Scientist: Which surface of the target, the bacillithiol system protein YtxJ from Dyadobacter, does this 84-residue minibinder cover?

The target sequence is: MNWITISSEAEVEDIFQSTDYSIIYKHSPRCMTSLMAYRQLKSEVNAASDVQIPIYIVDVIQNRRESMAIANSFGVEHESPQILVVKGGQCIYDASHEDVSLRESLASLN

The starting binder is: GEVEEFAAAFAAAKTNEERVEAILRALEVFHRKIMAGELTPSEIEEMRLSLEEGRELVDDSDEDGWILRENFKSEMEFMRRHAQ

In silico complex, binder last:
């Protein structure tokens, strides 16, 4: 798996239109809960080298418009930290705060 | 302790920006103390309440307050879970 930074609403639209799975991680800087979630996610992503699903990261402060576009497009209340599993314009799984987990996100694919 | 240190820093703040910064720093300090196992659930609840009182006294409606709005919600949820 490889990290992809979201920096435009066009990228959010591309993800929304994709017929394949995507994972979206919303991150807030200077937030200890987000820092701990991100630290865990980095470790899990590095261990998941055989997983071909893209993982996107968005900074909810610097890229607020993109973060809110995700919430509006998928119909999921905005939170941070937050992880979403999406496919075909639909959010299949989401978790927030201390519940952010790559393992649980990948388990949702079944 | 840490609640008294927050209260003192908050009271010493002279601008809205300084009050916001005092809250953000307290969120970071309190989170680390909780993770280190240094606090009882009652102490965590006291910290949470003191931060909520301070939060009501700041203006976070502009771009400068956006970081507080995002981080405060997350850290209050963390404290509620660990105060049980």
């Amino acid at each position: 798996m490889n990290w992809i930074t979201i920096s435009s609403e066009a990228e959010v639209e591309d993800i929304f239109q994709s017929t394949d799975y995507s994972i979206i991680y919303k991150h807030s800087p200077r937030c200890m809960t987000s820092l701990m979630a991100y630290r865990q996610l980095k470790s899990e992503v590095n261990a998941a080298s055989d997983v071909q699903i893209p993982i996107y990261i968005v900074d909810v402060i610097q890229n607020r418009r993109e973060s809110m576009a995700i919430a509006n497009s998928f119909g999921v209340e905005h939170e941070s930290p937050q992880i979403l599993v999406v496919k075909g314009g639909q959010c299949i799984y989401d978790a927030s705060h201390e519940d952010v987990s790559l393992r649980e996100s990948l388990a949702s694919l079944n | 302790g840490e609640v008294e240190e927050f209260a003192a820093a908050f009271a010493a703040a002279k601008t809205n920006e300084e009050r916001v910064e005092a809250i953000l720093r307290a969120l970071e300090v309190f989170h680390r103390k909780i993770m280190a196992g240094e606090l009882t659930p009652s102490e965590i609840e006291e910290m949470r309440l003191s931060l909520e009182e301070g939060r009501e006294l700041v203006d976070d409606s502009d771009e400068d307050g956006w970081i507080l709005r995002e981080n405060f919600k997350s850290e209050m949820e963390f404290m509620r879970r660990h105060a049980q």

Colleague: It covers a patch of loops and neighbouring helices. Binder helix 2 lies against target R30, M32 and T33. Binder helix 4 runs from target V60, I61 and R64, past target H78 and S80, to target H97, E98 and D99. All the structures and binding effects we discuss are computed, not measured.

Scientist: Does the binder gain or lose affinity with E63R+H82R?

Colleague: Binder E63 has no steady contact, while H82 hydrogen-bonds to target E98. The mutant gains predicted affinity and becomes the best design so far. R82 forms a salt bridge with target E98, and R63 grazes target I61 and Q62. Binder E70 gains a bridge to target R64, while W66 lets go of target V60 and I61. The new charge pairs may help, but neither edit can be credited alone.

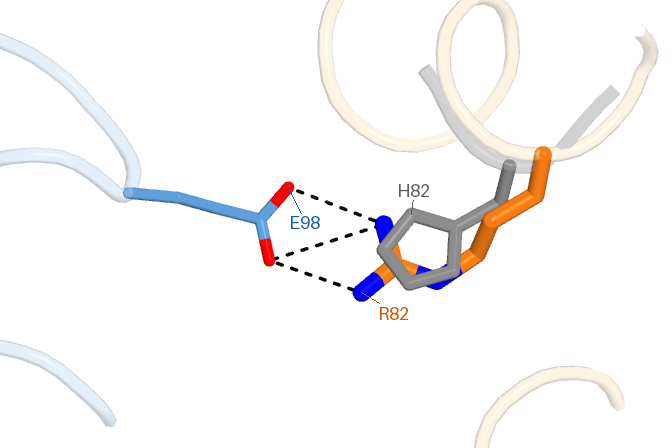
H82R beside target E98, with the old side chain gray, the new one orange and the target blue. Each close-up shows one of several predicted models, with close polar atoms joined by dashes; the description keeps to bonds found in a majority of the models.

Scientist: Does adding M35E make it stick better?

Colleague: Binder M35, in helix 2, rests against target M36. Predicted binding becomes far worse, and no reliable pose emerges. A charged carboxylate probably makes a poor partner for that greasy methionine.

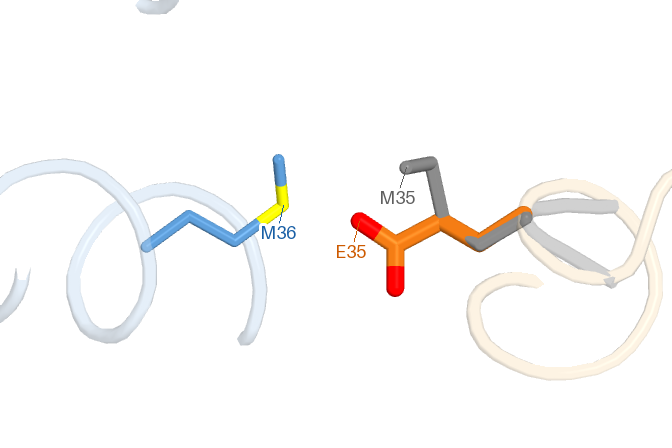
M35E laid onto the earlier pose, with target M36.

Scientist: How does E70Q+R81L alter recognition?

Colleague: In helix 4, binder E70 touches target V60 and I61, bridges to target R64 and hydrogen-bonds to target H78 and S80. Binder R81 pairs with target E98 and D99. Predicted recognition worsens greatly. The binder sits differently, with Q70 against target P29 and L81 lacking a steady partner. Removing both charges plausibly releases two anchors.

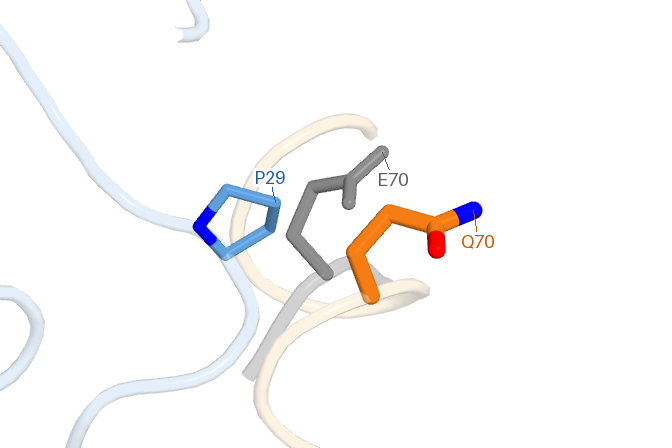
E70Q with target P29, the old binder laid onto the new pose.

Scientist: What happens to affinity with K73R?

Colleague: Binder K73, in helix 4, forms a salt bridge with target E79. The mutant loses predicted affinity. Arginine only brushes target E77, H78 and E79. Since the charge is unchanged, the site seems to prefer lysine's shape.

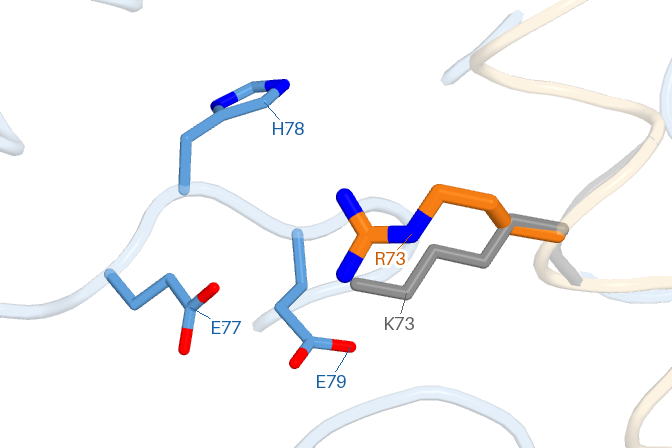
K73R with target E77, H78 and E79.

Scientist: Does R69G improve binding?

Colleague: Binder R69, in helix 4, sits near another positive charge, target R64. Predicted binding gets worse. Glycine makes no lasting contact, though binder K73 gains a bridge to target E77. Glycine's flexibility may weaken the helix enough to outweigh any relief from repulsion.

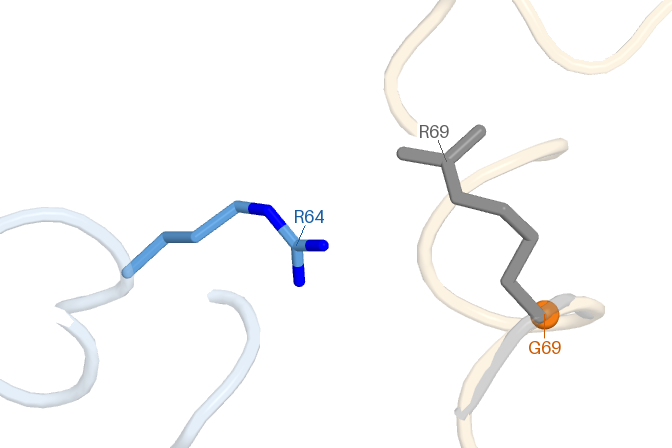
R69G with target R64.

Scientist: What does H31V do to recognition?

Colleague: Binder H31, in helix 2, lies against target M32 and M36. Predicted recognition is about unchanged, and the edit is not kept. Valine retains the contact with target M32. Binder E75 trades its hydrogen bonds to target T33 for packing against target C31 and M32, while binder S74 picks up a bond to that threonine. These exchanges may roughly cancel.

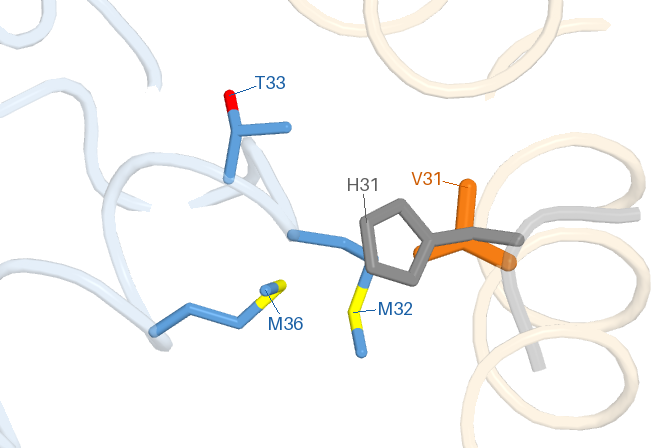
H31V with target M32, T33 and M36.

Scientist: Does H31A+F78N gain or lose affinity?

Colleague: Binder H31 touches those two methionines, and F78, in helix 4, skims target T33 and E98. Predicted affinity falls sharply, leaving no dependable pose. Shrinking both rings may remove packing at the interface or within the binder, but their effects cannot be separated.

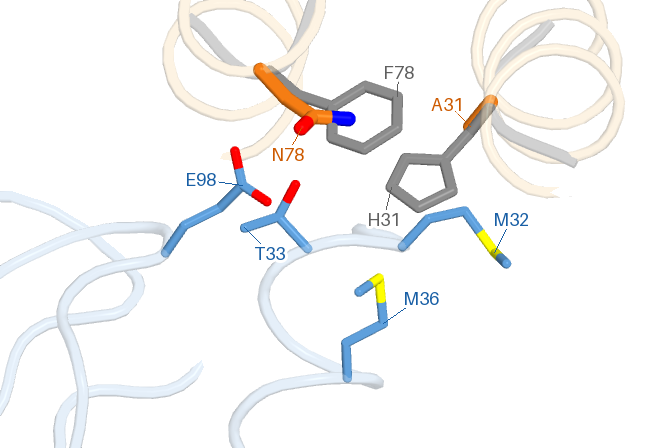
H31A+F78N laid onto the earlier pose, with target M32, T33, M36 and E98.

Scientist: Would E28K make the binder hold on better?

Colleague: Binder E28, in helix 2, forms a salt bridge with target R30 and leans on target M32. Modelled binding is far worse, with no convincing placement. Lysine puts a positive charge where an acid meets the target's arginine, so repulsion is a likely cause.

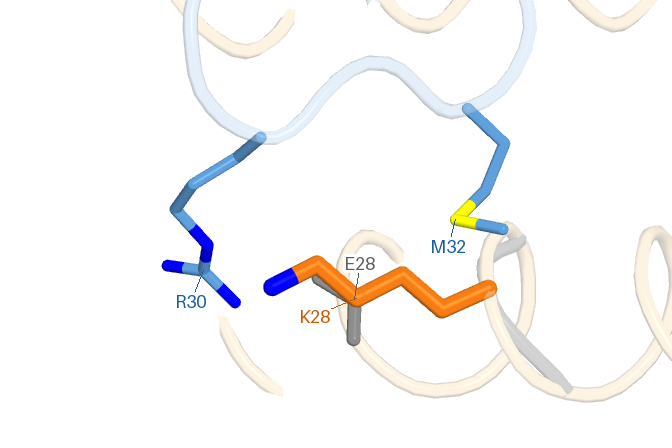
E28K laid onto the earlier pose, with target R30 and M32.

Scientist: How does R81E change recognition?

Colleague: Binder R81 bridges to target E98 and D99. Predicted recognition worsens. The pose shifts, and E81 finds no steady partner, probably because the two target acids repel a third.

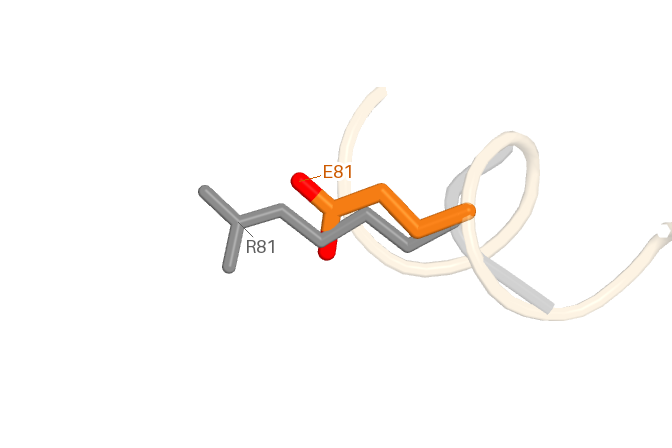
R81E, with the old binder laid onto the new pose.

Scientist: Is affinity gained or lost with E28D?

Colleague: Binder E28 reaches both target R30 and M32. The predicted loss is large. Aspartate still touches the methionine but drops the salt bridge. It is one methylene shorter, which suggests that this position needs reach as well as negative charge.

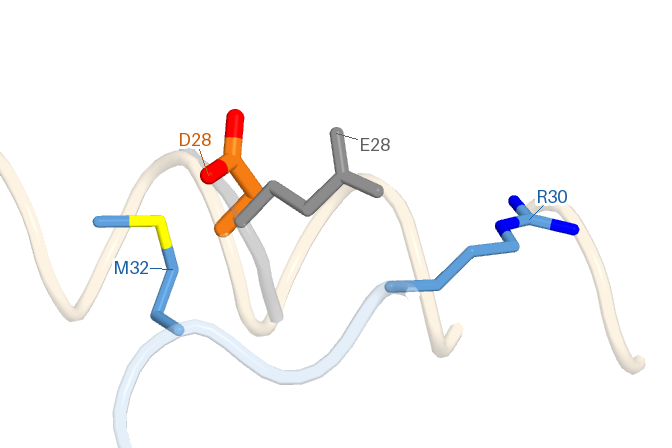
E28D with target R30 and M32.

Scientist: Does E21D+R32P help the binder stick?

Colleague: Both sit in binder helix 2, where E21 pairs with target R30 and R32 lies against target M32. Predicted binding is much worse, and no pose is trustworthy. Proline may disrupt the helix, and the shorter acid may miss its partner. Either could be responsible.

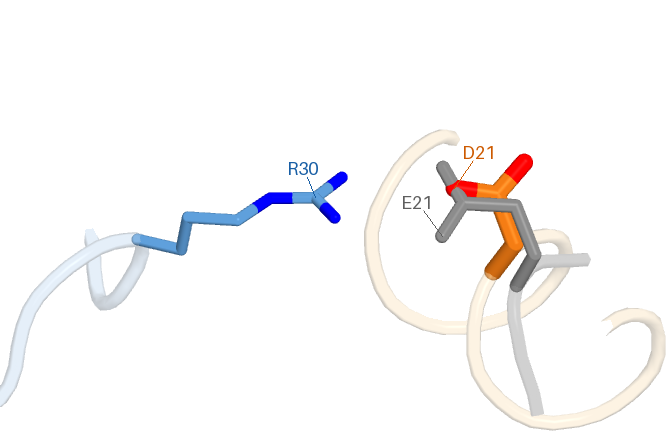
E21D with target R30.

Scientist: How does recognition respond to E75H+R81K?

Colleague: Binder E75, in helix 4, hydrogen-bonds to the backbone of target M32 and T33 and to that threonine's side chain. Binder R81 pairs with target E98 and D99. Computed recognition deteriorates badly, without a reliable pose. Histidine may poorly replace a carboxylate that accepts several hydrogen bonds, and lysine may not span both acids, but neither edit is tested alone.

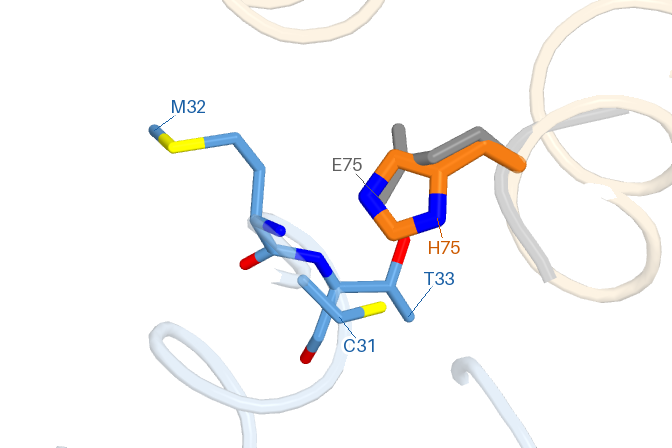
E75H laid onto the earlier pose, with target C31, M32 and T33.

Scientist: Does E70D raise or lower affinity?

Colleague: Binder E70 rests on target V60 and I61 and makes polar contacts with target R64, H78 and S80. Predicted affinity rises, so E70D joins E63R+H82R in the best design so far. Aspartate keeps the salt bridge and hydrogen bonds while giving up the packing. The shorter acid may fit this polar site with less strain, or lose less freedom on binding.

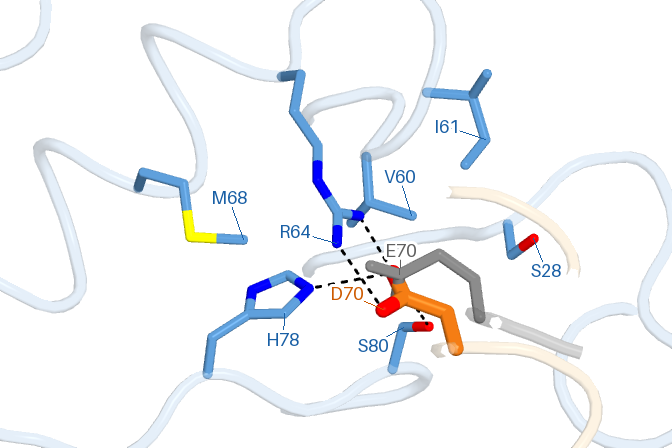
E70D among target residues including V60, I61, R64, H78 and S80.

Scientist: On that design, does L24F+D70V improve binding?

Colleague: Binder L24, in helix 2, lies along target R30, while D70 engages target R64, H78 and S80. Predicted binding is far worse, and the placement is uncertain. Valine cannot make aspartate's polar bonds, and phenylalanine may crowd target R30, so both could contribute.

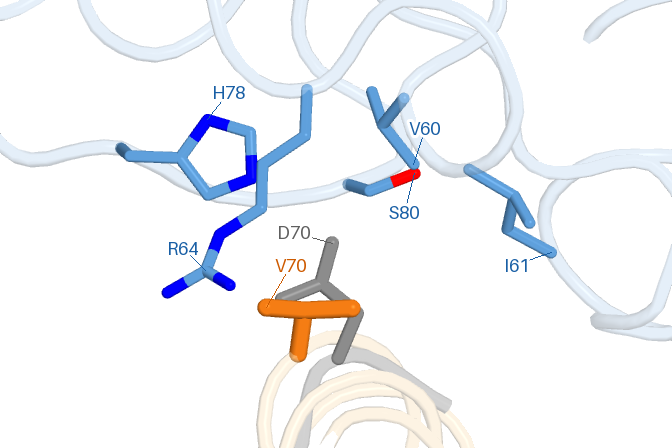
D70V with target V60, I61, R64, H78 and S80.

Scientist: How does W66D+R82H affect recognition?

Colleague: In helix 4, binder W66 rests against target R64, and R82 bridges to target E98. Predicted recognition stays about level, and neither edit is carried forward. D66 keeps the packing and adds a salt bridge to target R64, while H82 returns to a hydrogen bond with target E98. Binder H31 also settles against target T33, and F78 against target E98. One bridge gained may offset one lost.

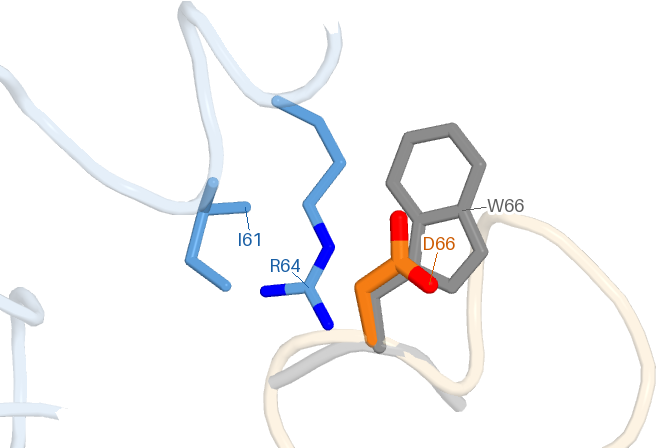
W66D with target I61 and R64.

Scientist: Which way does affinity go with I67D+E75F?

Colleague: Binder I67, in helix 4, nestles against target R30 and I61, and E75 hydrogen-bonds to target M32 and T33. Predicted affinity drops steeply, with no credible pose. The pair puts charge at a packing site and a nonpolar ring at a hydrogen-bonding site, and either mismatch may matter.

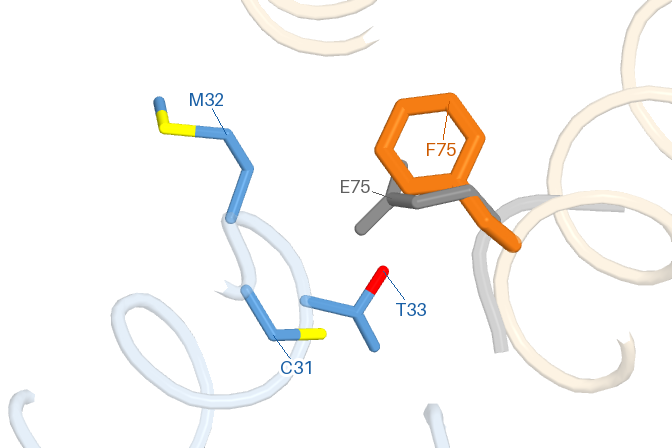
E75F laid onto the earlier pose, with target C31, M32 and T33.

Scientist: With binder D70 in place, does R81E make it stick better?

Colleague: Here binder R81 lies against target E98 as well as bridging to it and to target D99. Predicted binding is far worse than for the best design so far. Again the pose changes and E81 holds no steady contact, consistent with repulsion from that acidic loop.

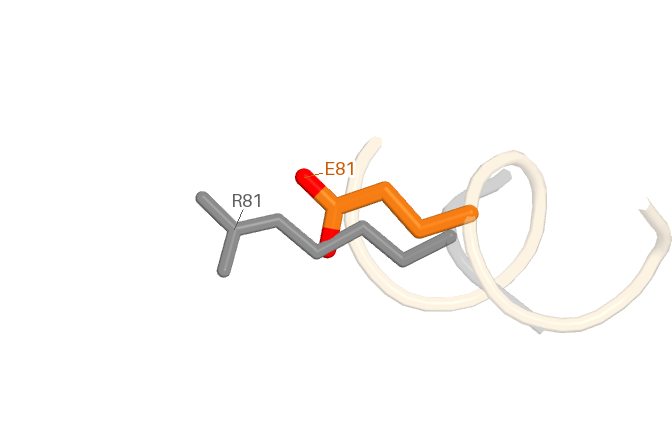
R81E, with the old D70 binder laid onto the new pose.

Scientist: How does E77I alter recognition?

Colleague: Binder E77, in helix 4, sits against target H97. Predicted recognition improves, and the edit is kept. Isoleucine touches the same histidine, and binder R69 is no longer close to target R64. A nonpolar side chain may suit the ring better, and reduced repulsion may also help.

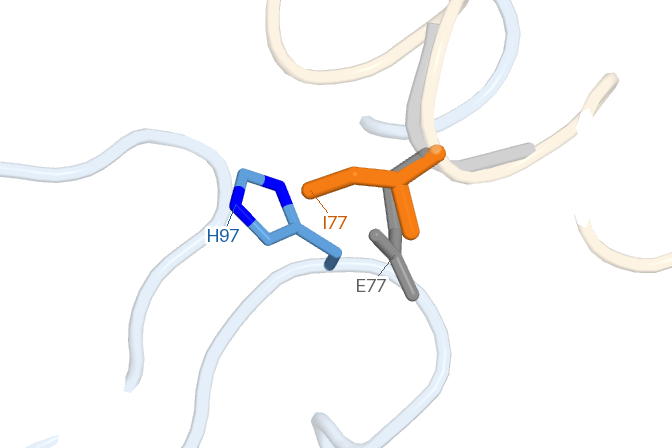
E77I with target H97.

Scientist: Which design comes out best overall?

Colleague: The one carrying E63R+E70D+E77I+H82R. It is predicted to bind far better than the starting design, and its interface is modelled with confidence.

Its sequence is: GEVEEFAAAFAAAKTNEERVEAILRALEVFHRKIMAGELTPSEIEEMRLSLEEGRELVDDSDRDGWILRDNFKSEMIFMRRRAQ

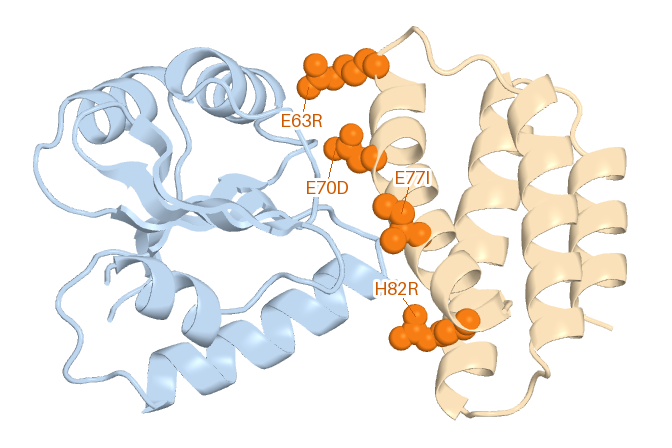
The final complex, with the target pale blue, the binder pale orange and the side chains that differ from the start as orange spheres.

Scientist: So what does this target want from a binder?

Colleague: The predictions favor matching its charges with side chains of suitable length. On binder helix 2, that means acids at 21 and 28 facing target R30, specifically glutamate at 28. Binder L24 packs along that arginine, and M35 offers target M36 a nonpolar partner. Position 31 tolerates histidine or valine.

On binder helix 4, they favor aspartate at 70 for target R64, H78 and S80, lysine at 73 for target E79, and isoleucine at 77 for target H97. Arginines at 81 and 82 meet the acidic loop around target E98, with firmer evidence for 81. The best design also retains packing from binder I67 and hydrogen bonds from N71, S74 and E75, although no single edit isolates their worth.

They argue against reversing the charge at binder 28 or 81, shortening the acid at 28, putting an acid at 35, or swapping lysine for arginine at 73. Glycine or proline within the contacting helices also looks risky, even when the edit removes an apparent charge clash.